Designing a nanobody against ClpS

The target was the Clp protease protein ClpS from Bacteroidota, with this sequence: MLYASSTDTDVLLEEDVDVSTGKPADLVVYNDDHNTFEWVMKTFEEILGHTSVQSEQLALMIHLNGKATVKSAAMAELRPKREALVDRGLSAVIEGR

The starting nanobody had this sequence: EVQLVESGGGVVQPGGSLRLSCAASGFTIRYADMYWYRQAAGIERELIARIEFLDLTSYVDSVKGRFTISRDNSENTMYLQMNSLRAEDTGLYYCAKPDPSTPGGRELIWGQGTLVTVSS

Structure prediction before any mutation:
């Protein structure tokens, strides 16, 4: 909780507290030569909870366009998912908007 | 359960043709990389043909121009058309695919093999 005054004082935002708050970021996966199409699809289904159709479309986009945003969410939600994707051997990066 | 079942092997004279089939179940072949391997007696299995998930094909030099890999996504079946067969083409022919249940999909799932014998 923070107190605020619009006419008298500014609300101070605590960047440390707010590092993982509601500003959306993008979890982006880049193409690589080490993972099969099926492995990428399975990884998105298991780690990100995507449907088979979503996973197919994202994997295809990564292959054809070199990268795709696979999820947009607050940083706190994306961090463990990025780590899990990297643990599966994918090239996953969180990018700001 | 993923399964691959080869068929179509047999005895053929040199110069003859055979078409091998690999019936797939437990996955959709449309987006899978798929392979044909062969194994002559006393030799390690050799990759001979590959079809990638967007139907890009490649072959080892010893079969280029004679063998054609293809698939029918509606039948969930891969094929190997073998023409101008030679005695050295004799061996067990296996279809294979990457196993998406293993990290990176690097391990292969294999069929049981189908025997091709080229002899006069």
């Amino acid at each position: 909780m923070l107190y605020a005054s619009s006419t008298d004082t500014d609300v101070l935002l605590e960047e440390d507290v707010d590092v993982s708050t509601g500003k959306p970021a993008d979890l982006v996966v880049y193409n690589d030569d080490h993972n099969t199409f099926e492995w990428v699809m399975k990884t998105f289904e298991e780690i990100l909870g995507h449907t088979s159709v979503q996973s197919e479309q994202l994997a295809l986009m990564i292959h054809l366009n070199g990268k795709a945003t696979v999820k947009s969410a607050a940083m706190a939600e994306l961090r463990p998912k990025r780590e899990a994707l990297v643990d599966r051997g994918l090239s996953a990066v969180i990018e700001g908007r | 359960e993923v399964q691959l079942v080869e068929s179509g092997g047999g005895v053929v004279q040199p110069g003859g043709s055979l078409r091998l089939s690999c019936a797939a179940s437990g996955f959709t072949i449309r987006y899978a990389d798929m392979y044909w391997y062969r194994q002559a007696a006393g030799i390690e299995r050799e990759l001979i043909a590959r079809i990638e998930f967007l139907d890009l094909t490649s072959y080892v030099d010893s079969v280029k121009g004679r063998f054609t890999i293809s698939r029918d996504n509606s039948e969930n079946t891969m094929y190997l058309q073998m023409n101008s067969l030679r005695a050295e083409d004799t061996g067990l022919y296996y279809c294979a695919k990457p196993d998406p249940s293993t990290p990176g999909g690097r391990e292969l799932i294999w069929g049981q093999g189908t025997l091709v014998t080229v002899s006069s």

All structures and outcomes here were computed predictions, and none was measured in an experiment.

The first variant carried Glu52Arg in the binder's CDR2, numbering sequentially along each chain, and predicted binding was unchanged. The glutamate had made no steady contact with the target, and the longer arginine only grazed the target's Asn35. Even a reversal of charge seemed to matter little this far out, so the starting design remained the incumbent, the best design so far.

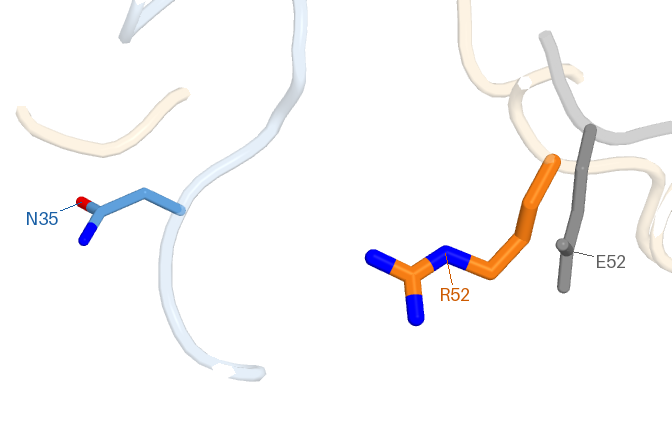
Glu52Arg beside the target's Asn35, with the old side chain in gray, the new one in orange and the target residue in blue. Only one of the repeated predictions is pictured each time, with dashes for its possible hydrogen bonds; the text counts only contacts that most of the models share.

Pro100Phe, in CDR3, also ranked about level with the incumbent. The proline had brushed the target's Glu38, Trp39 and Lys42, whereas the phenylalanine packed against Glu38 and Trp39. However, the binder shifted, and its Pro98 stopped packing against the target's Thr36. The bulky ring may have gained in one place what it cost in another.

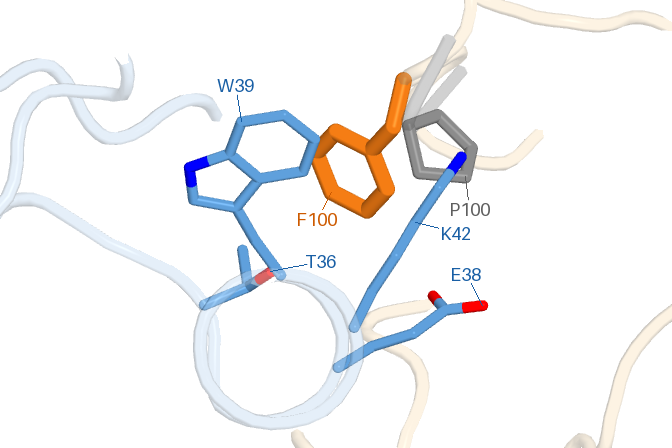
Pro100Phe with the target's Thr36, Glu38, Trp39 and Lys42, the old binder superimposed on the new pose.

In CDR1, Asp33Glu left computed binding where it was. The aspartate had no steady partner, and the glutamate, one carbon longer, just reached the target's Thr36. A salt bridge also appeared between the binder's Arg30 and the target's Glu56, but it brought no evident benefit, and the replacement was not kept.

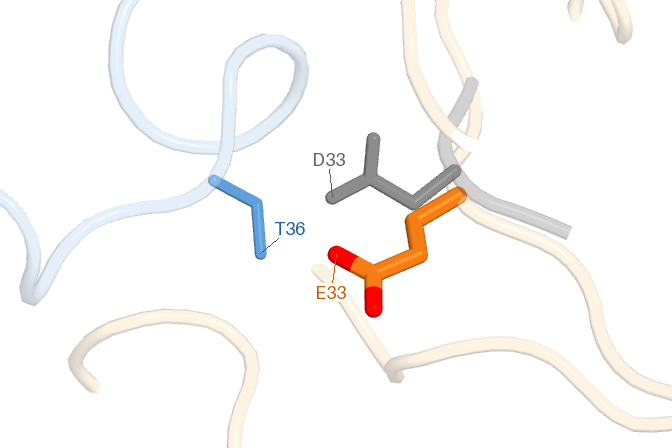
Asp33Glu shown with the target's Thr36.

Next door, Ala32Phe ranked worse. The small alanine had sat lightly against the target's Glu38, and with phenylalanine the binder could no longer be placed with confidence. That left no reliable new contacts to read, although a lack of room for the ring was a reasonable guess.

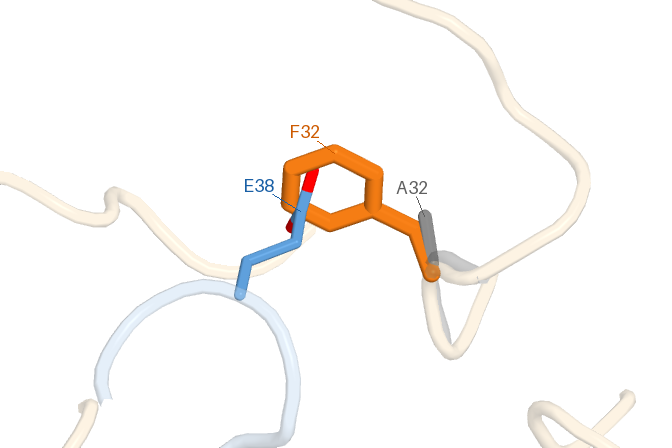
Ala32Phe near the target's Glu38, with the variant superimposed on the earlier design's pose.

Back in CDR3, Pro100Leu improved predicted binding and became the incumbent. Where proline had only skimmed the target's Glu38, Trp39 and Lys42, leucine packed against them, and its backbone formed a hydrogen bond to Lys42. A medium-sized hydrophobic side chain can lie against a tryptophan ring and the carbon stems of charged residues. Removing proline may also have freed the backbone, this time without the bulk of phenylalanine.

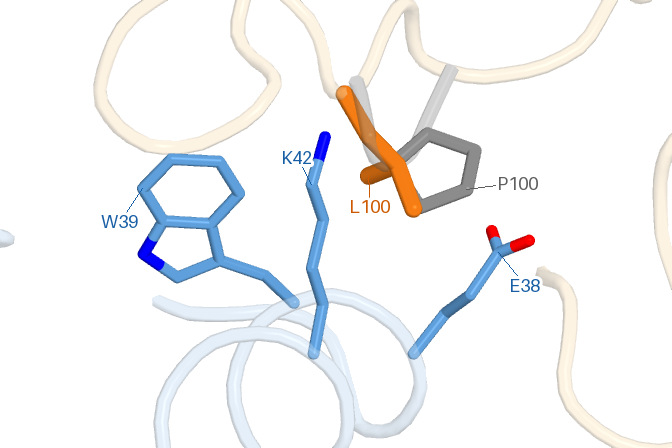
Pro100Leu among the target's Glu38, Trp39 and Lys42.

With Leu100 carried forward, Phe27Ser in CDR1 made no real difference to the ranking. Both the large ring and the small polar serine made only glancing contact with the target's Glu38, while the binder's Ala32 settled more closely against that residue in the variant. The interface apparently asked little of position 27, and the phenylalanine stayed.

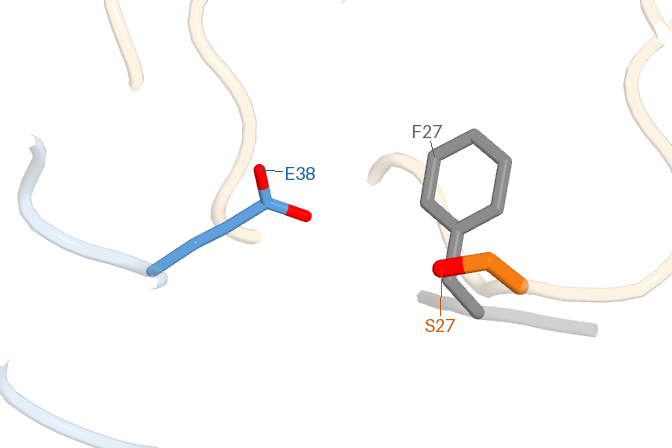
Phe27Ser next to the target's Glu38.

Leu100Arg sent computed binding sharply down. The incumbent's leucine had packed against the target's Glu38, Trp39 and Lys42, with a backbone hydrogen bond to the lysine, but the arginine variant gave no trustworthy pose. Although Glu38 offered an opposite charge, a long, positive side chain may have been hard to accommodate so close to Lys42.

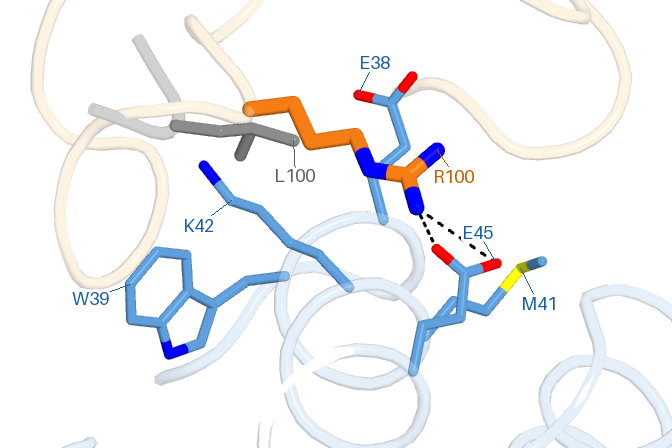
Leu100Arg with the target's Glu38, Trp39, Met41, Lys42 and Glu45.

With Tyr31Thr in CDR1, predicted binding was essentially unchanged. Tyrosine had packed against the target's Phe37, Met41 and Glu56 and made a hydrogen bond to Glu56. Threonine kept the packing with Phe37 and Met41 and gave up Glu56 entirely. This suggested that the hydrophobic contacts were the more useful part of the tyrosine's work, and that a much smaller residue could supply them. The incumbent kept Tyr31.

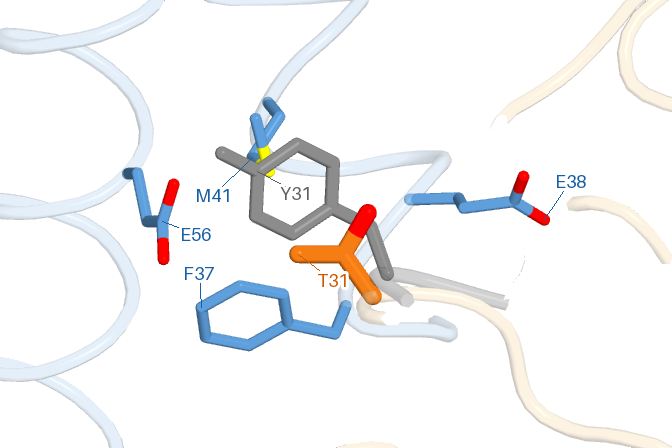
Tyr31Thr alongside the target's Phe37, Glu38, Met41 and Glu56.

The CDR2 variant Phe53Met was predicted to bind more weakly. Phenylalanine had rested against the target's Phe37 and Leu60, and with methionine the binder's placement became uncertain. Both side chains are hydrophobic, so the result hinted that this patch preferred a flat, rigid ring to a flexible chain.

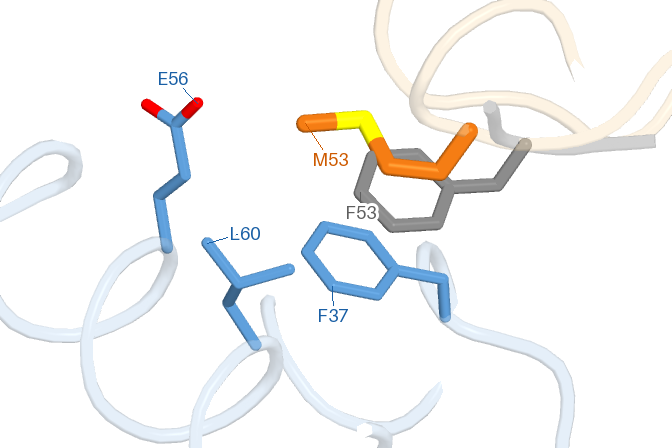
Phe53Met with the target's Phe37, Glu56 and Leu60.

Leu100Gly ranked about the same as the incumbent, which therefore kept its leucine. Glycine made only faint contact with the target's Glu38, Trp39 and Lys42, and both the close packing and the backbone hydrogen bond were gone. The contacts did not explain why this cost so little. Perhaps leucine's advantage had come less from packing than from replacing a rigid proline without adding a large ring or a charge.

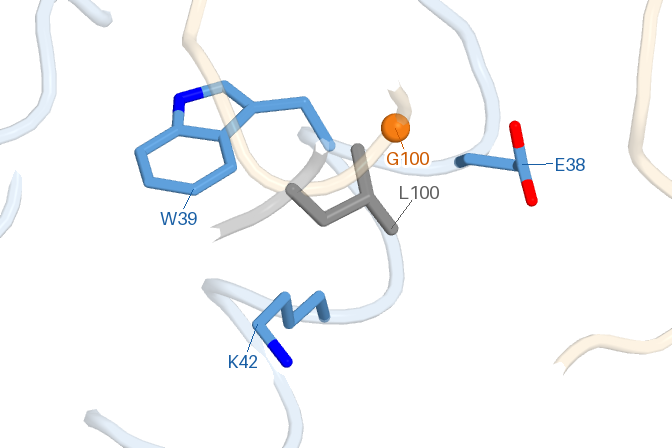
Leu100Gly beside the target's Glu38, Trp39 and Lys42.

Computed binding held steady with Phe53Tyr. The ring still packed against the target's Phe37, but it traded the contact with Leu60 for a hydrogen bond to Glu56, and the binder's Asp33 came to rest against the target's Thr36. Set beside the methionine result, this supported a preference for an aromatic ring at position 53. The added hydroxyl brought no net gain, and Phe53 remained.

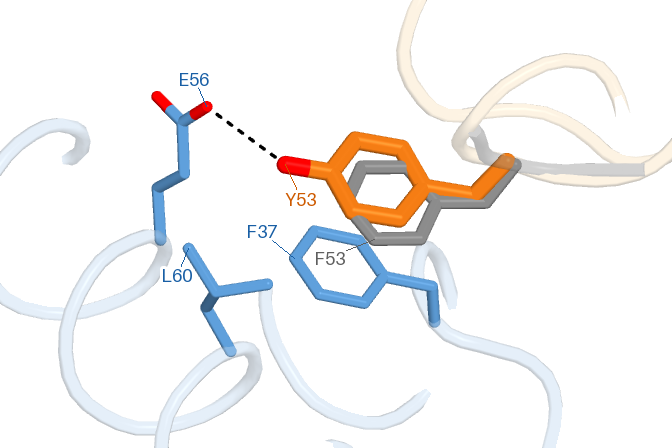
Phe53Tyr shown with the target's Phe37, Glu56 and Leu60.

Farther along CDR3, Gly104Gln ranked far better and became the new incumbent. Glycine, having no side chain, had only skirted the target's His34, Asn35 and Trp39. Glutamine formed a hydrogen bond to Asn35 and packed against Trp39, and elsewhere the binder's Asp33 now packed against the target's Thr36. Glutamine has a carbon stem tipped with a neutral amide, which plausibly suited a spot where a polar loop residue lay beside an aromatic helix residue.

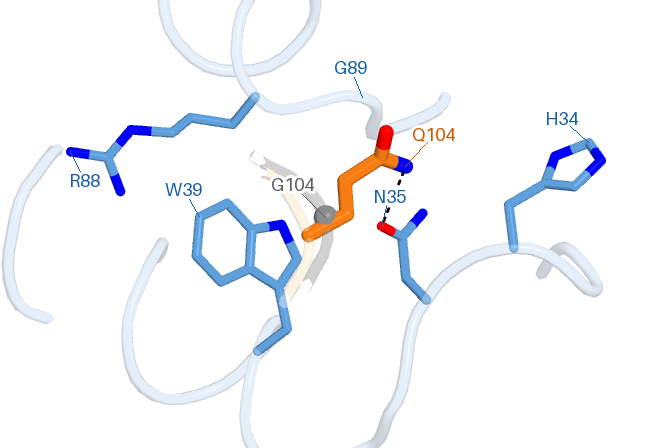
Gly104Gln with the target's His34, Asn35, Trp39, Arg88 and Gly89.

On the incumbent carrying both Leu100 and Gln104, Tyr31Asp greatly reduced predicted binding. Tyrosine had lain against the target's Phe37 and Met41 and hydrogen-bonded to Glu56, while the aspartate variant had no dependable pose. Small size alone was an unlikely cause, since threonine had been tolerated earlier. More probably, a negative charge was unwelcome against a hydrophobic patch bordered by a glutamate.

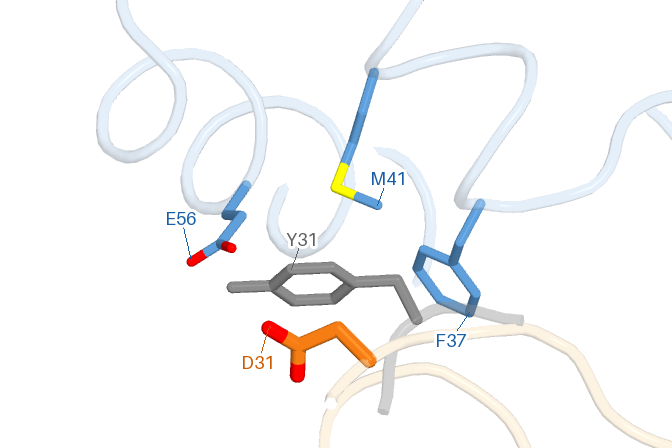
Tyr31Asp near the target's Phe37, Met41 and Glu56.

At the same position, Tyr31Pro ranked worse. Proline kept the packing with the target's Phe37 and Met41 but lost the contacts with Glu56, and the binder's Phe53 moved from the target's Leu60 to His63. Threonine had given up Glu56 without penalty, so the likelier trouble was proline's constraint on the CDR1 backbone and the accompanying change in fit.

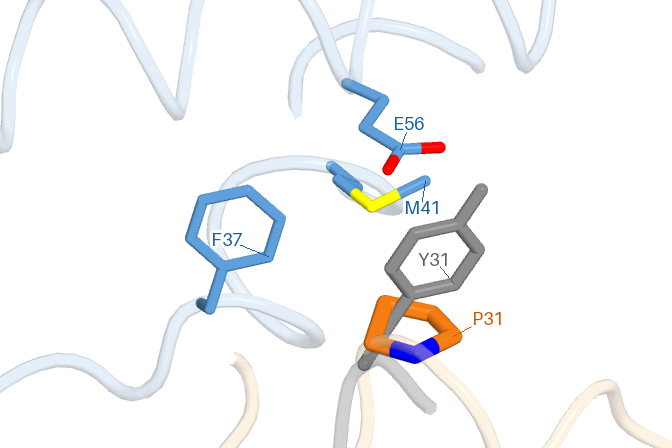
Tyr31Pro alongside the target's Phe37, Met41 and Glu56.

Leu100Pro restored the starting residue, and computed binding went down steeply. The backbone hydrogen bond to the target's Lys42 survived, so that bond was evidently not enough, while the packing against Glu38, Trp39 and Lys42 disappeared. The changes also spread. The binder's Gln104 lost its hydrogen bond to the target's Asn35, its Asp33 came away from Thr36, and its Phe53 exchanged Leu60 for His63. New packing of the binder's Pro103 against the target's Trp39, and of Gln104 against His34, did not compensate. Position 100 thus seemed to help shape CDR3 so that Gln104 could reach its partner.

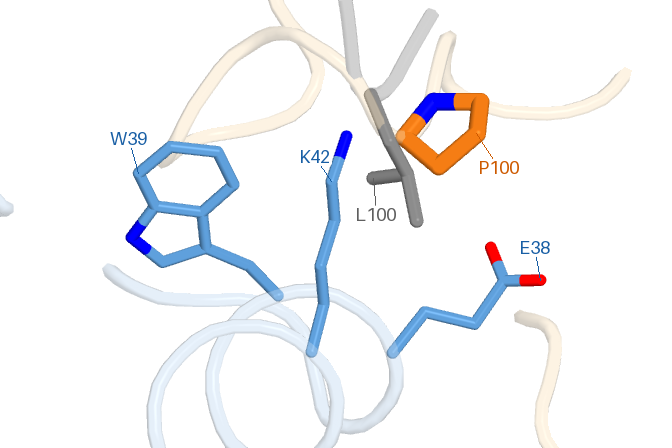
Leu100Pro among the target's Glu38, Trp39 and Lys42.

The Gln104Lys variant was predicted to bind more weakly than the incumbent. Lysine was long enough to preserve the packing against the target's Trp39, but it made no hydrogen bond to Asn35. That pointed to a real contribution from the glutamine's amide, although the new positive charge may have carried a cost of its own.

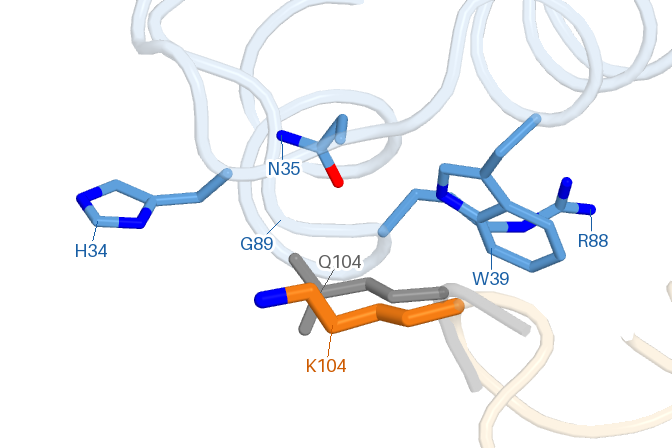
Gln104Lys with the target's His34, Asn35, Trp39, Arg88 and Gly89.

Predicted binding was also reduced by Gln104Thr. The short, branched threonine lost the hydrogen bond to the target's Asn35 and scarcely reached Trp39. A polar group alone was apparently insufficient here, without the length to carry it across to the target.

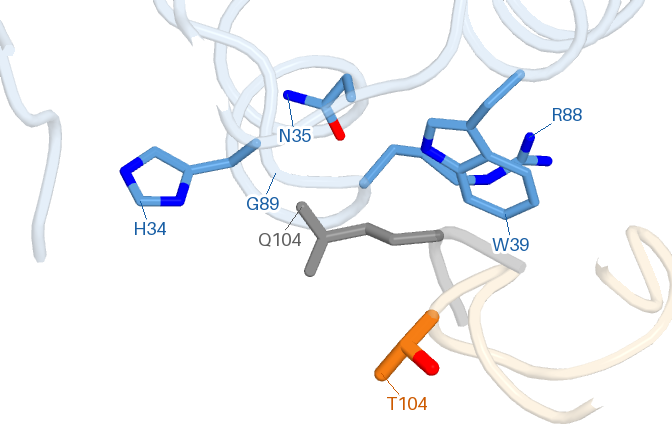
Gln104Thr beside the target's His34, Asn35, Trp39, Arg88 and Gly89.

In CDR1, Asp33Thr lowered computed binding. The incumbent's aspartate packed against the target's Thr36, whereas threonine made only slight contact with it. Glutamate had been tolerated here in the starting design, before that packing formed, so an acidic or unbranched side chain may have fitted this spot more easily.

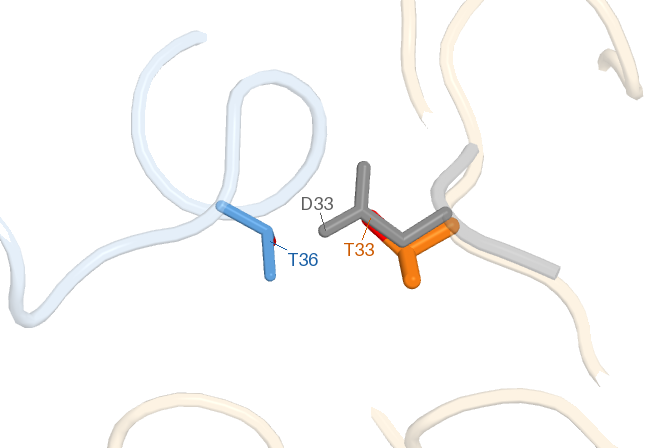
Asp33Thr next to the target's Thr36.

Asp33Tyr ranked far worse than the incumbent. Tyrosine packed against the target's Thr36 just as aspartate had, so the contacts did not account for the drop. The ring's bulk and the loss of the negative charge were both possible causes.

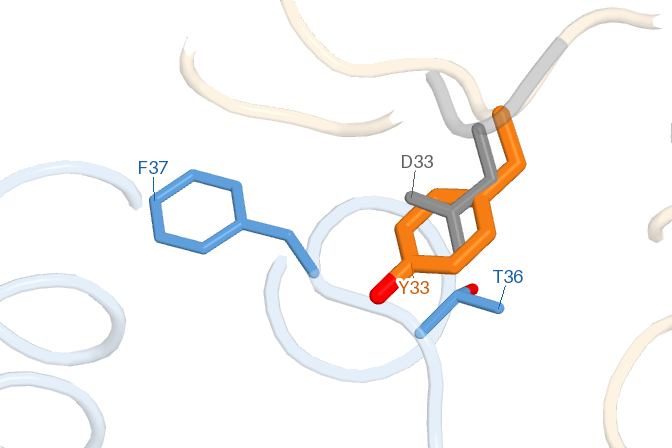
Asp33Tyr with the target's Thr36 and Phe37.

The best design overall carried Pro100Leu and Gly104Gln, and it had this sequence: EVQLVESGGGVVQPGGSLRLSCAASGFTIRYADMYWYRQAAGIERELIARIEFLDLTSYVDSVKGRFTISRDNSENTMYLQMNSLRAEDTGLYYCAKPDLSTPQGRELIWGQGTLVTVSS

It ranked far better than the starting nanobody, although its modelled interface was only moderately confident.

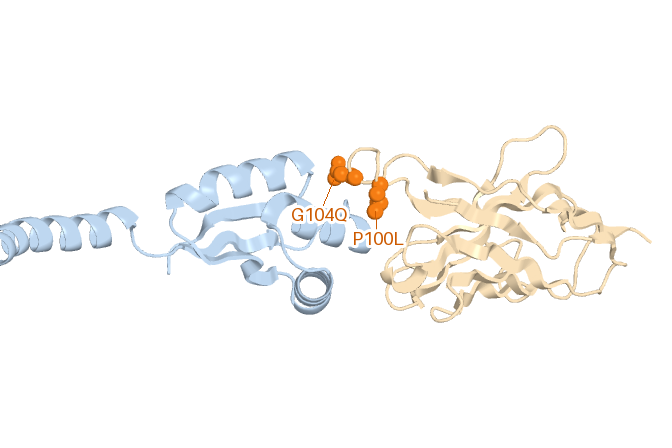
The whole final complex, with the target in pale blue, the binder in pale orange and the side chains that differ from the start as orange spheres.

So what did this target want from a binder? In CDR3, the predictions favored glutamine at position 104, a neutral side chain long enough to lie against the target's Trp39 while hydrogen-bonding to Asn35. Glycine, lysine and threonine all did less well. At position 100, facing the target's Glu38, Trp39 and Lys42, they favored leucine, with glycine about equal when tried before Gln104 was present. Proline and arginine were the residues to avoid there, and phenylalanine was no advance on proline.

Around the target's Phe37, the predictions favored an aromatic ring at binder position 53, either phenylalanine or tyrosine, over methionine. At position 31 they favored an uncharged residue able to pack against the target's Phe37 and Met41, with tyrosine and threonine both serving, and they disfavored aspartate and proline. Position 32 did better as a small alanine than as phenylalanine, and position 33, against the target's Thr36, did better as aspartate than as threonine or tyrosine.

Salt bridges from the binder's Arg30 to the target's Glu56 and from its Lys97 to the target's Glu38 completed the modelled interface, but neither binder residue was replaced, so their worth remained untested. At the margins, the replacements tried at binder positions 27 and 52 made little difference to predicted binding.